Mutating a nanobody against a periplasmic heavy metal sensor

The target is a periplasmic heavy metal sensor from Acidipila sp. EB88.

Target sequence: MSPDRELEHLTKALNLSSDQQAQIKPILQDRQTQMMQIHEDTSTARPDKMAKMKSLDEASNSKLEAVLTADQKPKYEKMIADRKARMQEMRESHQNGGDAQPQ

Starting nanobody, numbered sequentially along the chain: QVQLQESGGGLVQAGGSLRLSCAASGTDSVILAMGWYRQAPGKEREFVAAIIDGFITDYADSVKGRFTISRDNAKNTVYLQMNSLKPEDTAVYYCAVYAFDFGTKKDYRYWGQGTQVTVSS

In silico complex, binder last:
Amino acid sequence: MSPDRELEHLTKALNLSSDQQAQIKPILQDRQTQMMQIHEDTSTARPDKMAKMKSLDEASNSKLEAVLTADQKPKYEKMIADRKARMQEMRESHQNGGDAQPQ
Amino acid sequence: QVQLQESGGGLVQAGGSLRLSCAASGTDSVILAMGWYRQAPGKEREFVAAIIDGFITDYADSVKGRFTISRDNAKNTVYLQMNSLKPEDTAVYYCAVYAFDFGTKKDYRYWGQGTQVTVSS
């Protein structure tokens, strides 16, 4: 996901202020840059790449939470947890459940 | 609301390759995850591959090493590169996406119409 699209998602989901958006944008840009560098590294084995990506993700999440209010933090943590649930839901091929159309 | 358009299906000989595309369009949403599914005649729809947050990938065991899912960073388009195709891969292939709707602030999964892939022996 591009940093601009991710910032748009976070802004709408968390009701980010303009000051928060300005502080979060560079965090997302840096994460994307580092993630791409890890992906493109031909000298690192896949298990080590996965460990680096996990550490980068955890560090980036901590930086983001430092910008959030006490009300926003648990919502952001839920969004992180929902990423794992989404991986499992994507493995489900049924058309029921979460397939509702927005109104 | 998100609309999906699959393309790239067709008839191919066993051992051949095809590349499927799925373009997502819509307003007031952000795409969180995209995936491919398939349904052979007389069988239930099954998971093929998914890409989450644009880089985390997952594959069904039956396609690992033969199929590659990818996403165009500049577009809301997901691809499925299918190599070393077998007659058992014959199916209608469906794209699905999870998108966050700005209006409702909820995630929804949307399905495409499907594209036929036929692998002849």

All structures and effects on binding described here are computed, and none has been tested by experiment.

The first variant combines V30Y and A33V in CDR1 with Y98F in CDR3. Originally, V30 rests against target R5 and H9, A33 meets target M90, and Y98 lies against target R86 and M90 while hydrogen-bonding to E89. This binder is predicted to bind more strongly and becomes the working design. Y30 additionally reaches target M1 and E6, V33 adds R86 and M87, and F98 keeps its neighbors without the hydrogen bond. Broader packing may explain the gain, though no single mutation can be credited.

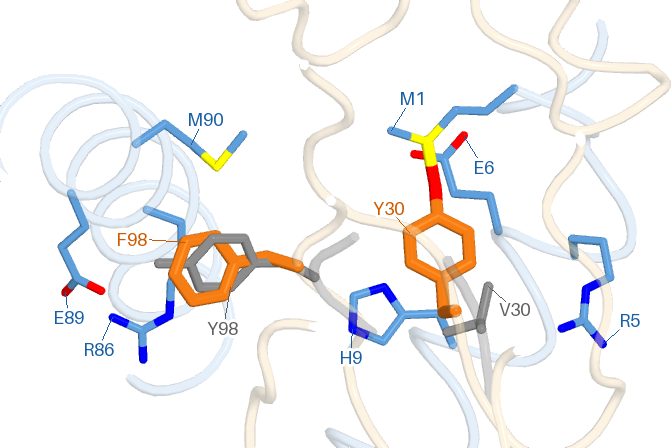
V30Y and Y98F near target R5, H9, R86 and M90, with old side chains gray, new ones orange and target residues blue. Throughout, dashed lines are the polar contacts of just the one model drawn; the text goes by what most predictions agree on, which may be fewer bonds.

Next come D53Y in CDR2 and R109I and Y110D in CDR3. D53 forms a salt bridge with target R83, R109 bonds to target D99 and the backbone of E89 and S93, and Y110 touches target P102. Upon these mutations, the complex is predicted to form far less readily. The variant cannot be placed reliably on the target, so its contacts are unknown. Removing both salt bridges is a plausible cause.

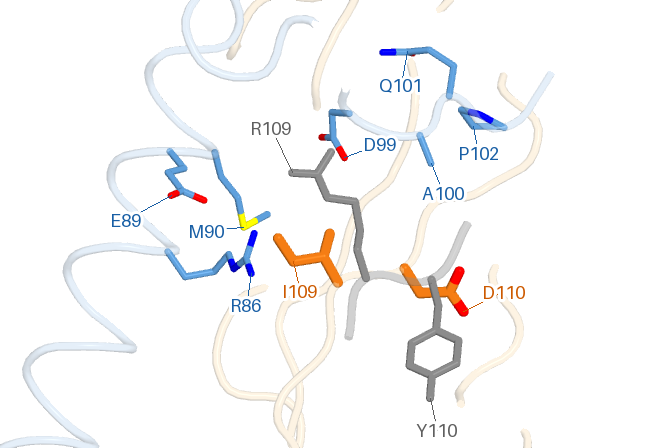
R109I and Y110D with target E89, D99 and P102.

D53V changes only the aspartate paired with target R83. Relative to the working design, it weakens the predicted association. Valine merely grazes target M1 and R83, and binder R109 loses its hydrogen bonds to the target backbone. The charge pair appears to be worth more here than a small hydrophobic group.

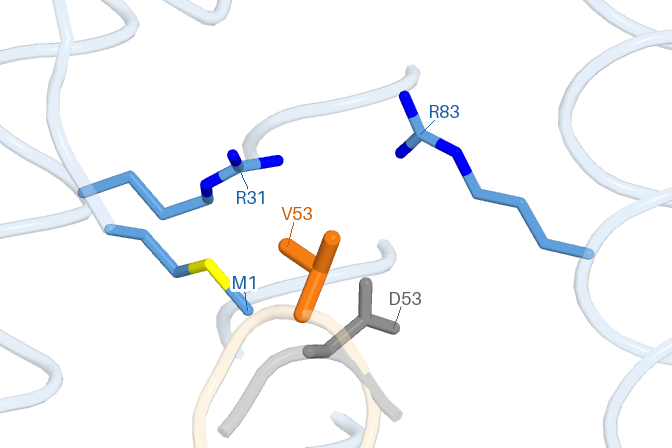
D53V with target M1, R31 and R83.

F100V, K105S and R109L all fall in CDR3. F100 lies against target H9 and A13, K105 hydrogen-bonds to the backbone of target K12, and R109 makes its polar links around target D99. This variant's modeled binding is weaker than that of the working design. V100 and S105 make no lasting contact, and L109 only brushes target A100. The shorter side chains probably fall short of their partners, although their separate costs are unknown.

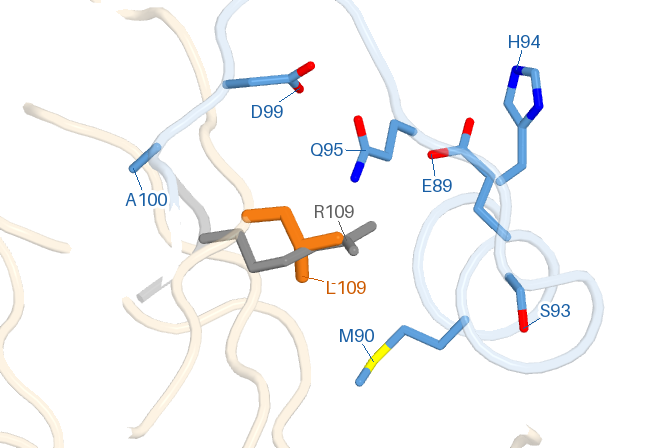
R109L with target E89, S93, D99 and A100.

Another variant joins T57P in CDR2 with F98R and F100Y. T57 lightly touches target R46 and M87, F98 sits against target R86, E89 and M90, and F100 covers target H9 and A13. Predicted affinity falls. P57 makes only glancing contacts, and Y100 retains H9 alone. R98 gains a salt bridge to target D99, but leaves M90 and brings positive charge close to R86. Repulsion and lost packing may together outweigh the new bridge.

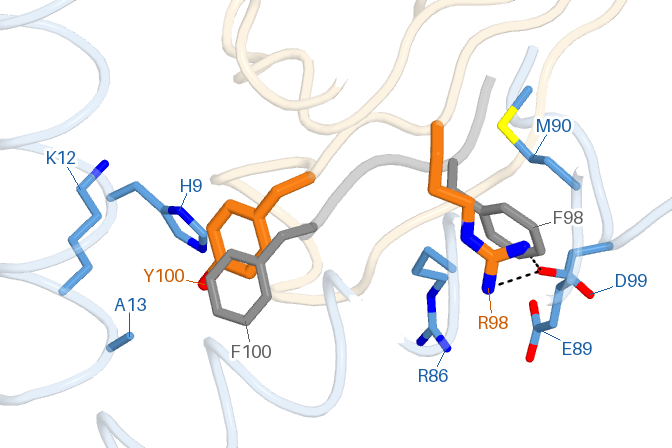
F98R and F100Y with target H9, A13, R86, M90 and D99.

G54L adds a side chain in CDR2, where glycine makes no persistent contact. The result is an improvement in predicted binding, and L54 joins the working design. The leucine settles against target M53, while binder L32 and I52 pick up target R83 and K84, respectively. A likely reason is that leucine covers nonpolar surface that glycine leaves unused.

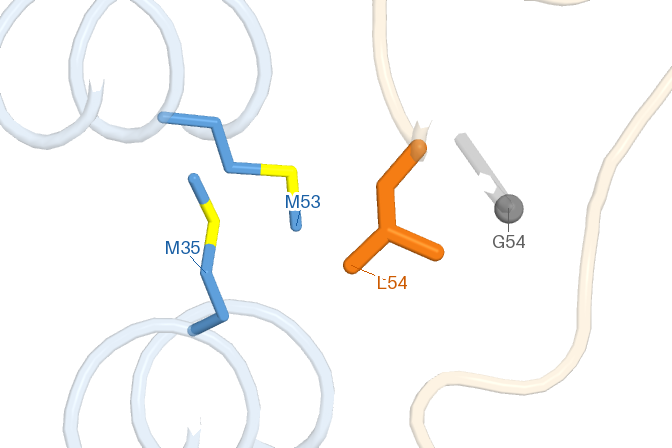
G54L with target M35 and M53.

F98H replaces the ring lying against target R86, E89 and M90. This binder is expected to bind more weakly than the working design. Histidine keeps R86 and M90 but loses E89, and binder R109 gives up links to target E89 and S93. The smaller, more polar ring seems to fill this site less well.

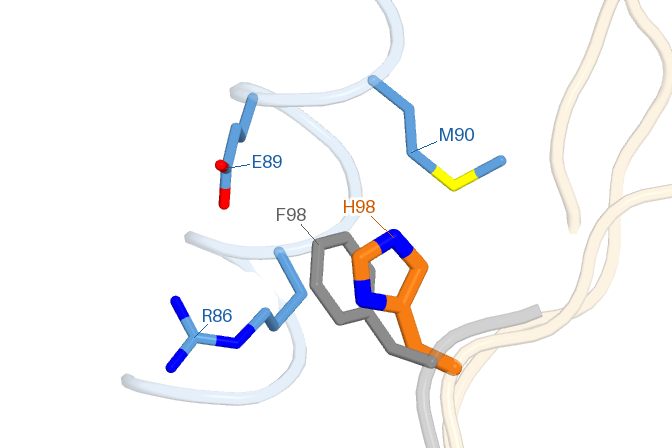
F98H with target R86, E89 and M90.

I52P alters a CDR2 residue in contact with target R83, K84 and M87. With this mutation, the modeled complex forms less readily. Proline retains only M87. Losing R83 may matter, as may the constraint that proline places on the loop backbone.

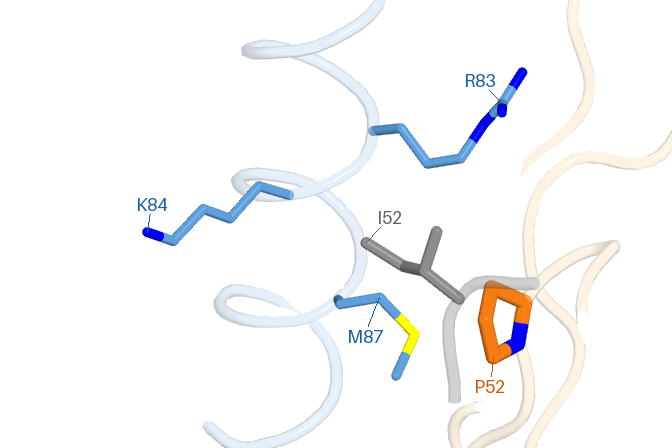
I52P with target R83, K84 and M87.

D107T replaces a CDR3 aspartate that touches target R86 and forms a salt bridge with it. The predicted association is essentially unaltered, and the working design keeps D107. Threonine still rests against R86, which suggests that this bridge adds little beyond the contact itself.

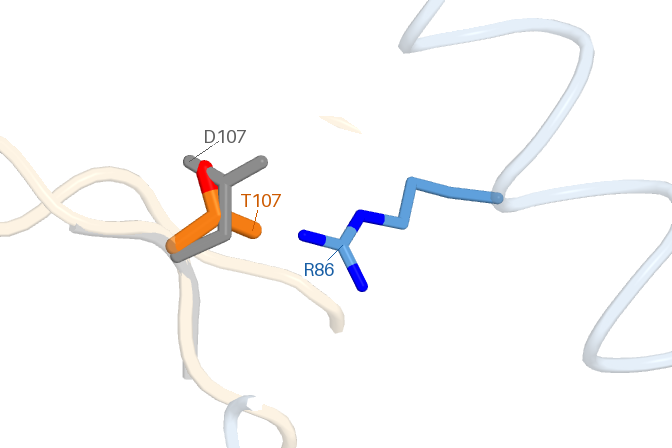
D107T with target R86.

F100L changes the phenylalanine that now spans target H9, K12 and A13. Computed binding is far weaker than that of the working design. Leucine holds no stable contact, and binder G26, S29 and Y30 all lose target R5. Hydrophobicity alone is apparently insufficient: the flat phenyl ring may brace both CDR3 and CDR1 against this helix.

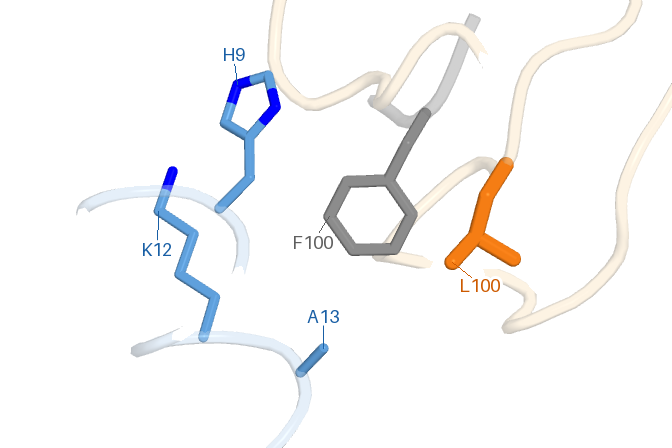
F100L with target H9, K12 and A13.

D58S, in CDR2, replaces an aspartate that touches target M87 and pairs with R91. Predicted affinity stays about level, and D58 is retained. Serine keeps M87 and hydrogen-bonds to R91, so a neutral polar group seems able to stand in for the charge.

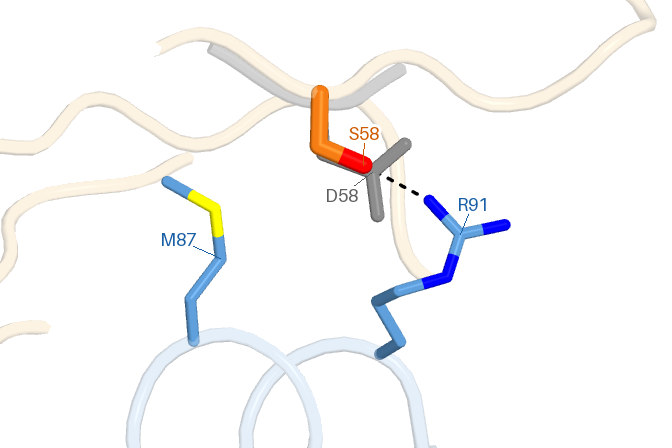
D58S with target M87 and R91.

I52D puts an acid in place of the isoleucine beside target R83, K84 and M87. It brings an improvement in modeled binding and enters the working design. Aspartate touches R83 and M87, while binder V33 regains target R86 and binder A50 regains target M90. The nearby positive charges may favor a carboxylate, which proline could not supply. No salt bridge appears at D52, however, so the contacts explain the gain only partly.

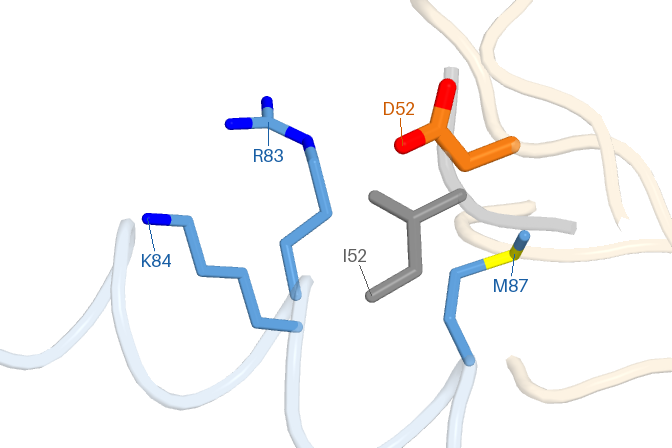
I52D with target R83, K84 and M87.

I56S shortens a CDR2 side chain that lies against target M50 and M53. This binder is predicted to bind about as strongly as the working design, which keeps I56. Serine only skims target M53 and M87, while the backbone of binder D53 gains a hydrogen bond to target Q32. Either the lost packing matters little or the new bond offsets it.

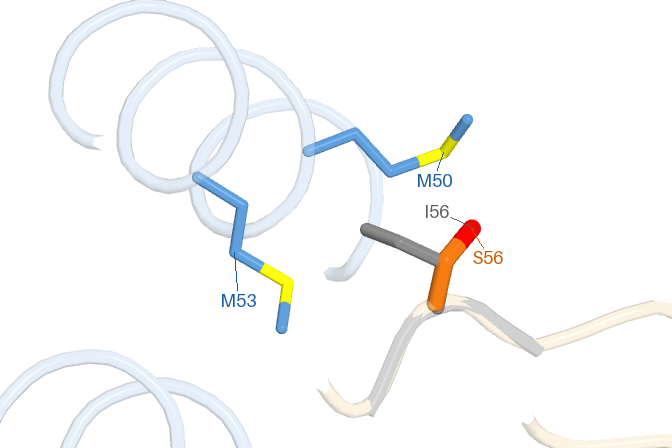
I56S with target M50 and M53.

G35Y places a large ring at the end of CDR1, where glycine scarcely meets target M90. The complex is predicted to form far less readily. Tyrosine makes only slight contact with target R86, binder V33 loses both R86 and M90, and binder A50 also loses M90. The ring probably crowds the space that the methionine needs.

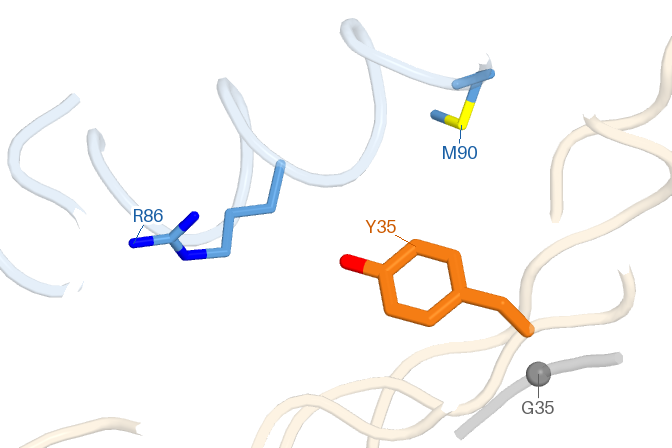
G35Y with target R86 and M90.

L32I reshapes a CDR1 residue with only faint contacts to target H9 and R86. It leaves the predicted association much the same and is not carried forward. Isoleucine leans on target R83 instead, suggesting a position that tolerates either shape.

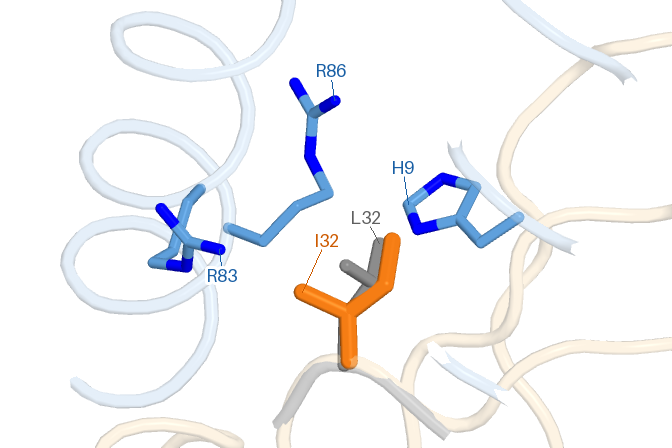
L32I with target H9, R83 and R86.

Y30I removes the ring that lies along target R5, E6 and H9. This variant's predicted binding is far weaker than that of the working design. Isoleucine touches target M1, R5 and H9 but misses E6, as the original valine did. Binder D52 and L54 also lose target R83, and binder F102 loses target R5. Tyrosine's broad face may therefore help seat the neighboring loops.

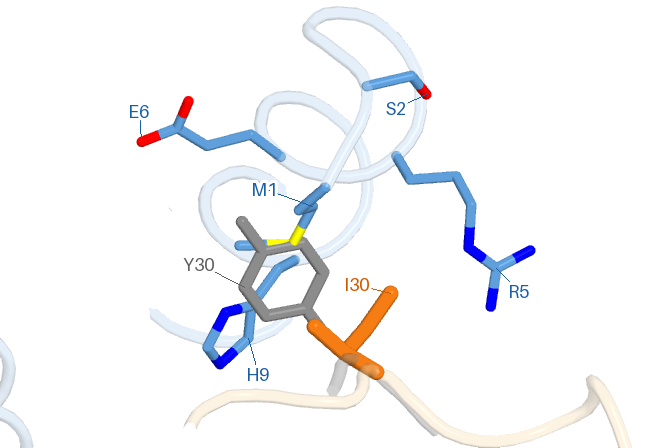
Y30I with target M1, R5, E6 and H9.

F98Y restores the original hydroxyl to the ring touching target R86, E89 and M90. Expected affinity stays roughly level, and F98 remains. Tyrosine keeps the same neighbors and recovers the hydrogen bond to E89. The six-membered ring appears to matter more than the hydroxyl, which also suggests that the first variant owes its gain mainly to the CDR1 mutations.

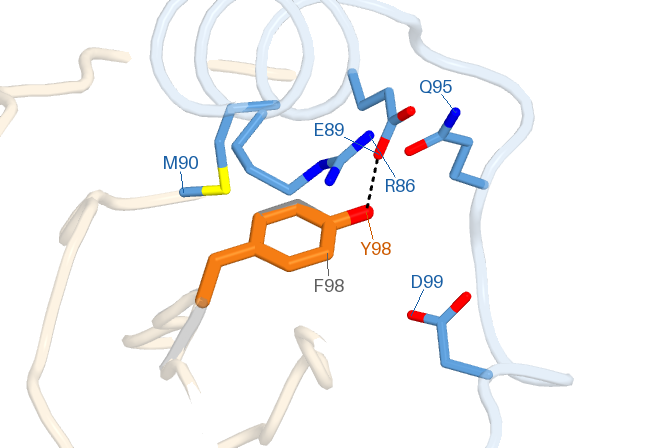
F98Y with target R86, E89 and M90.

The best design overall carries V30Y, A33V, I52D, G54L and Y98F. It has a confidently modeled interface and is predicted to bind far better than the starting nanobody.

Final sequence: QVQLQESGGGLVQAGGSLRLSCAASGTDSYILVMGWYRQAPGKEREFVAAIDDLFITDYADSVKGRFTISRDNAKNTVYLQMNSLKPEDTAVYYCAVFAFDFGTKKDYRYWGQGTQVTVSS

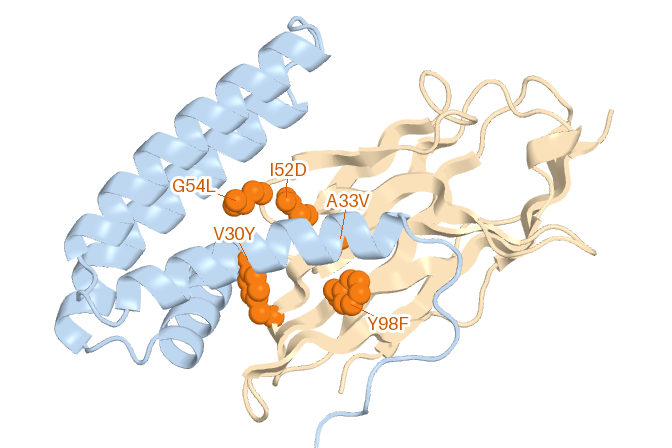
The final complex, with the target pale blue, the binder pale orange and side chains that differ from the start shown as orange spheres.

The predictions favor a binder that sets aromatic rings against two helical surfaces of the target. Along target R5, E6, H9 and A13, they favor tyrosine at binder position 30 and phenylalanine at 100, and aliphatic replacements at either are very costly. Around target R86, E89 and M90, binder position 98 takes phenylalanine or tyrosine, while histidine and probably arginine are less suitable. Binder V33, Y37, F47 and A50 also surround target M90, and position 35 should be kept free of bulk to leave it room.

In CDR2, the models favor aspartates at 52 and 53 near target R83, and leucine at 54, which lies against target R31 and R83 in the final complex. Proline at 52 and valine at 53 are best avoided. Binder R109 seems worth keeping for its polar links, although it is only ever changed alongside other residues. Not every salt bridge is needed: the binder's acids at 58 and 107 can each give way to a small polar residue with little predicted effect, and positions 32 and 56 also tolerate the substitutions tried.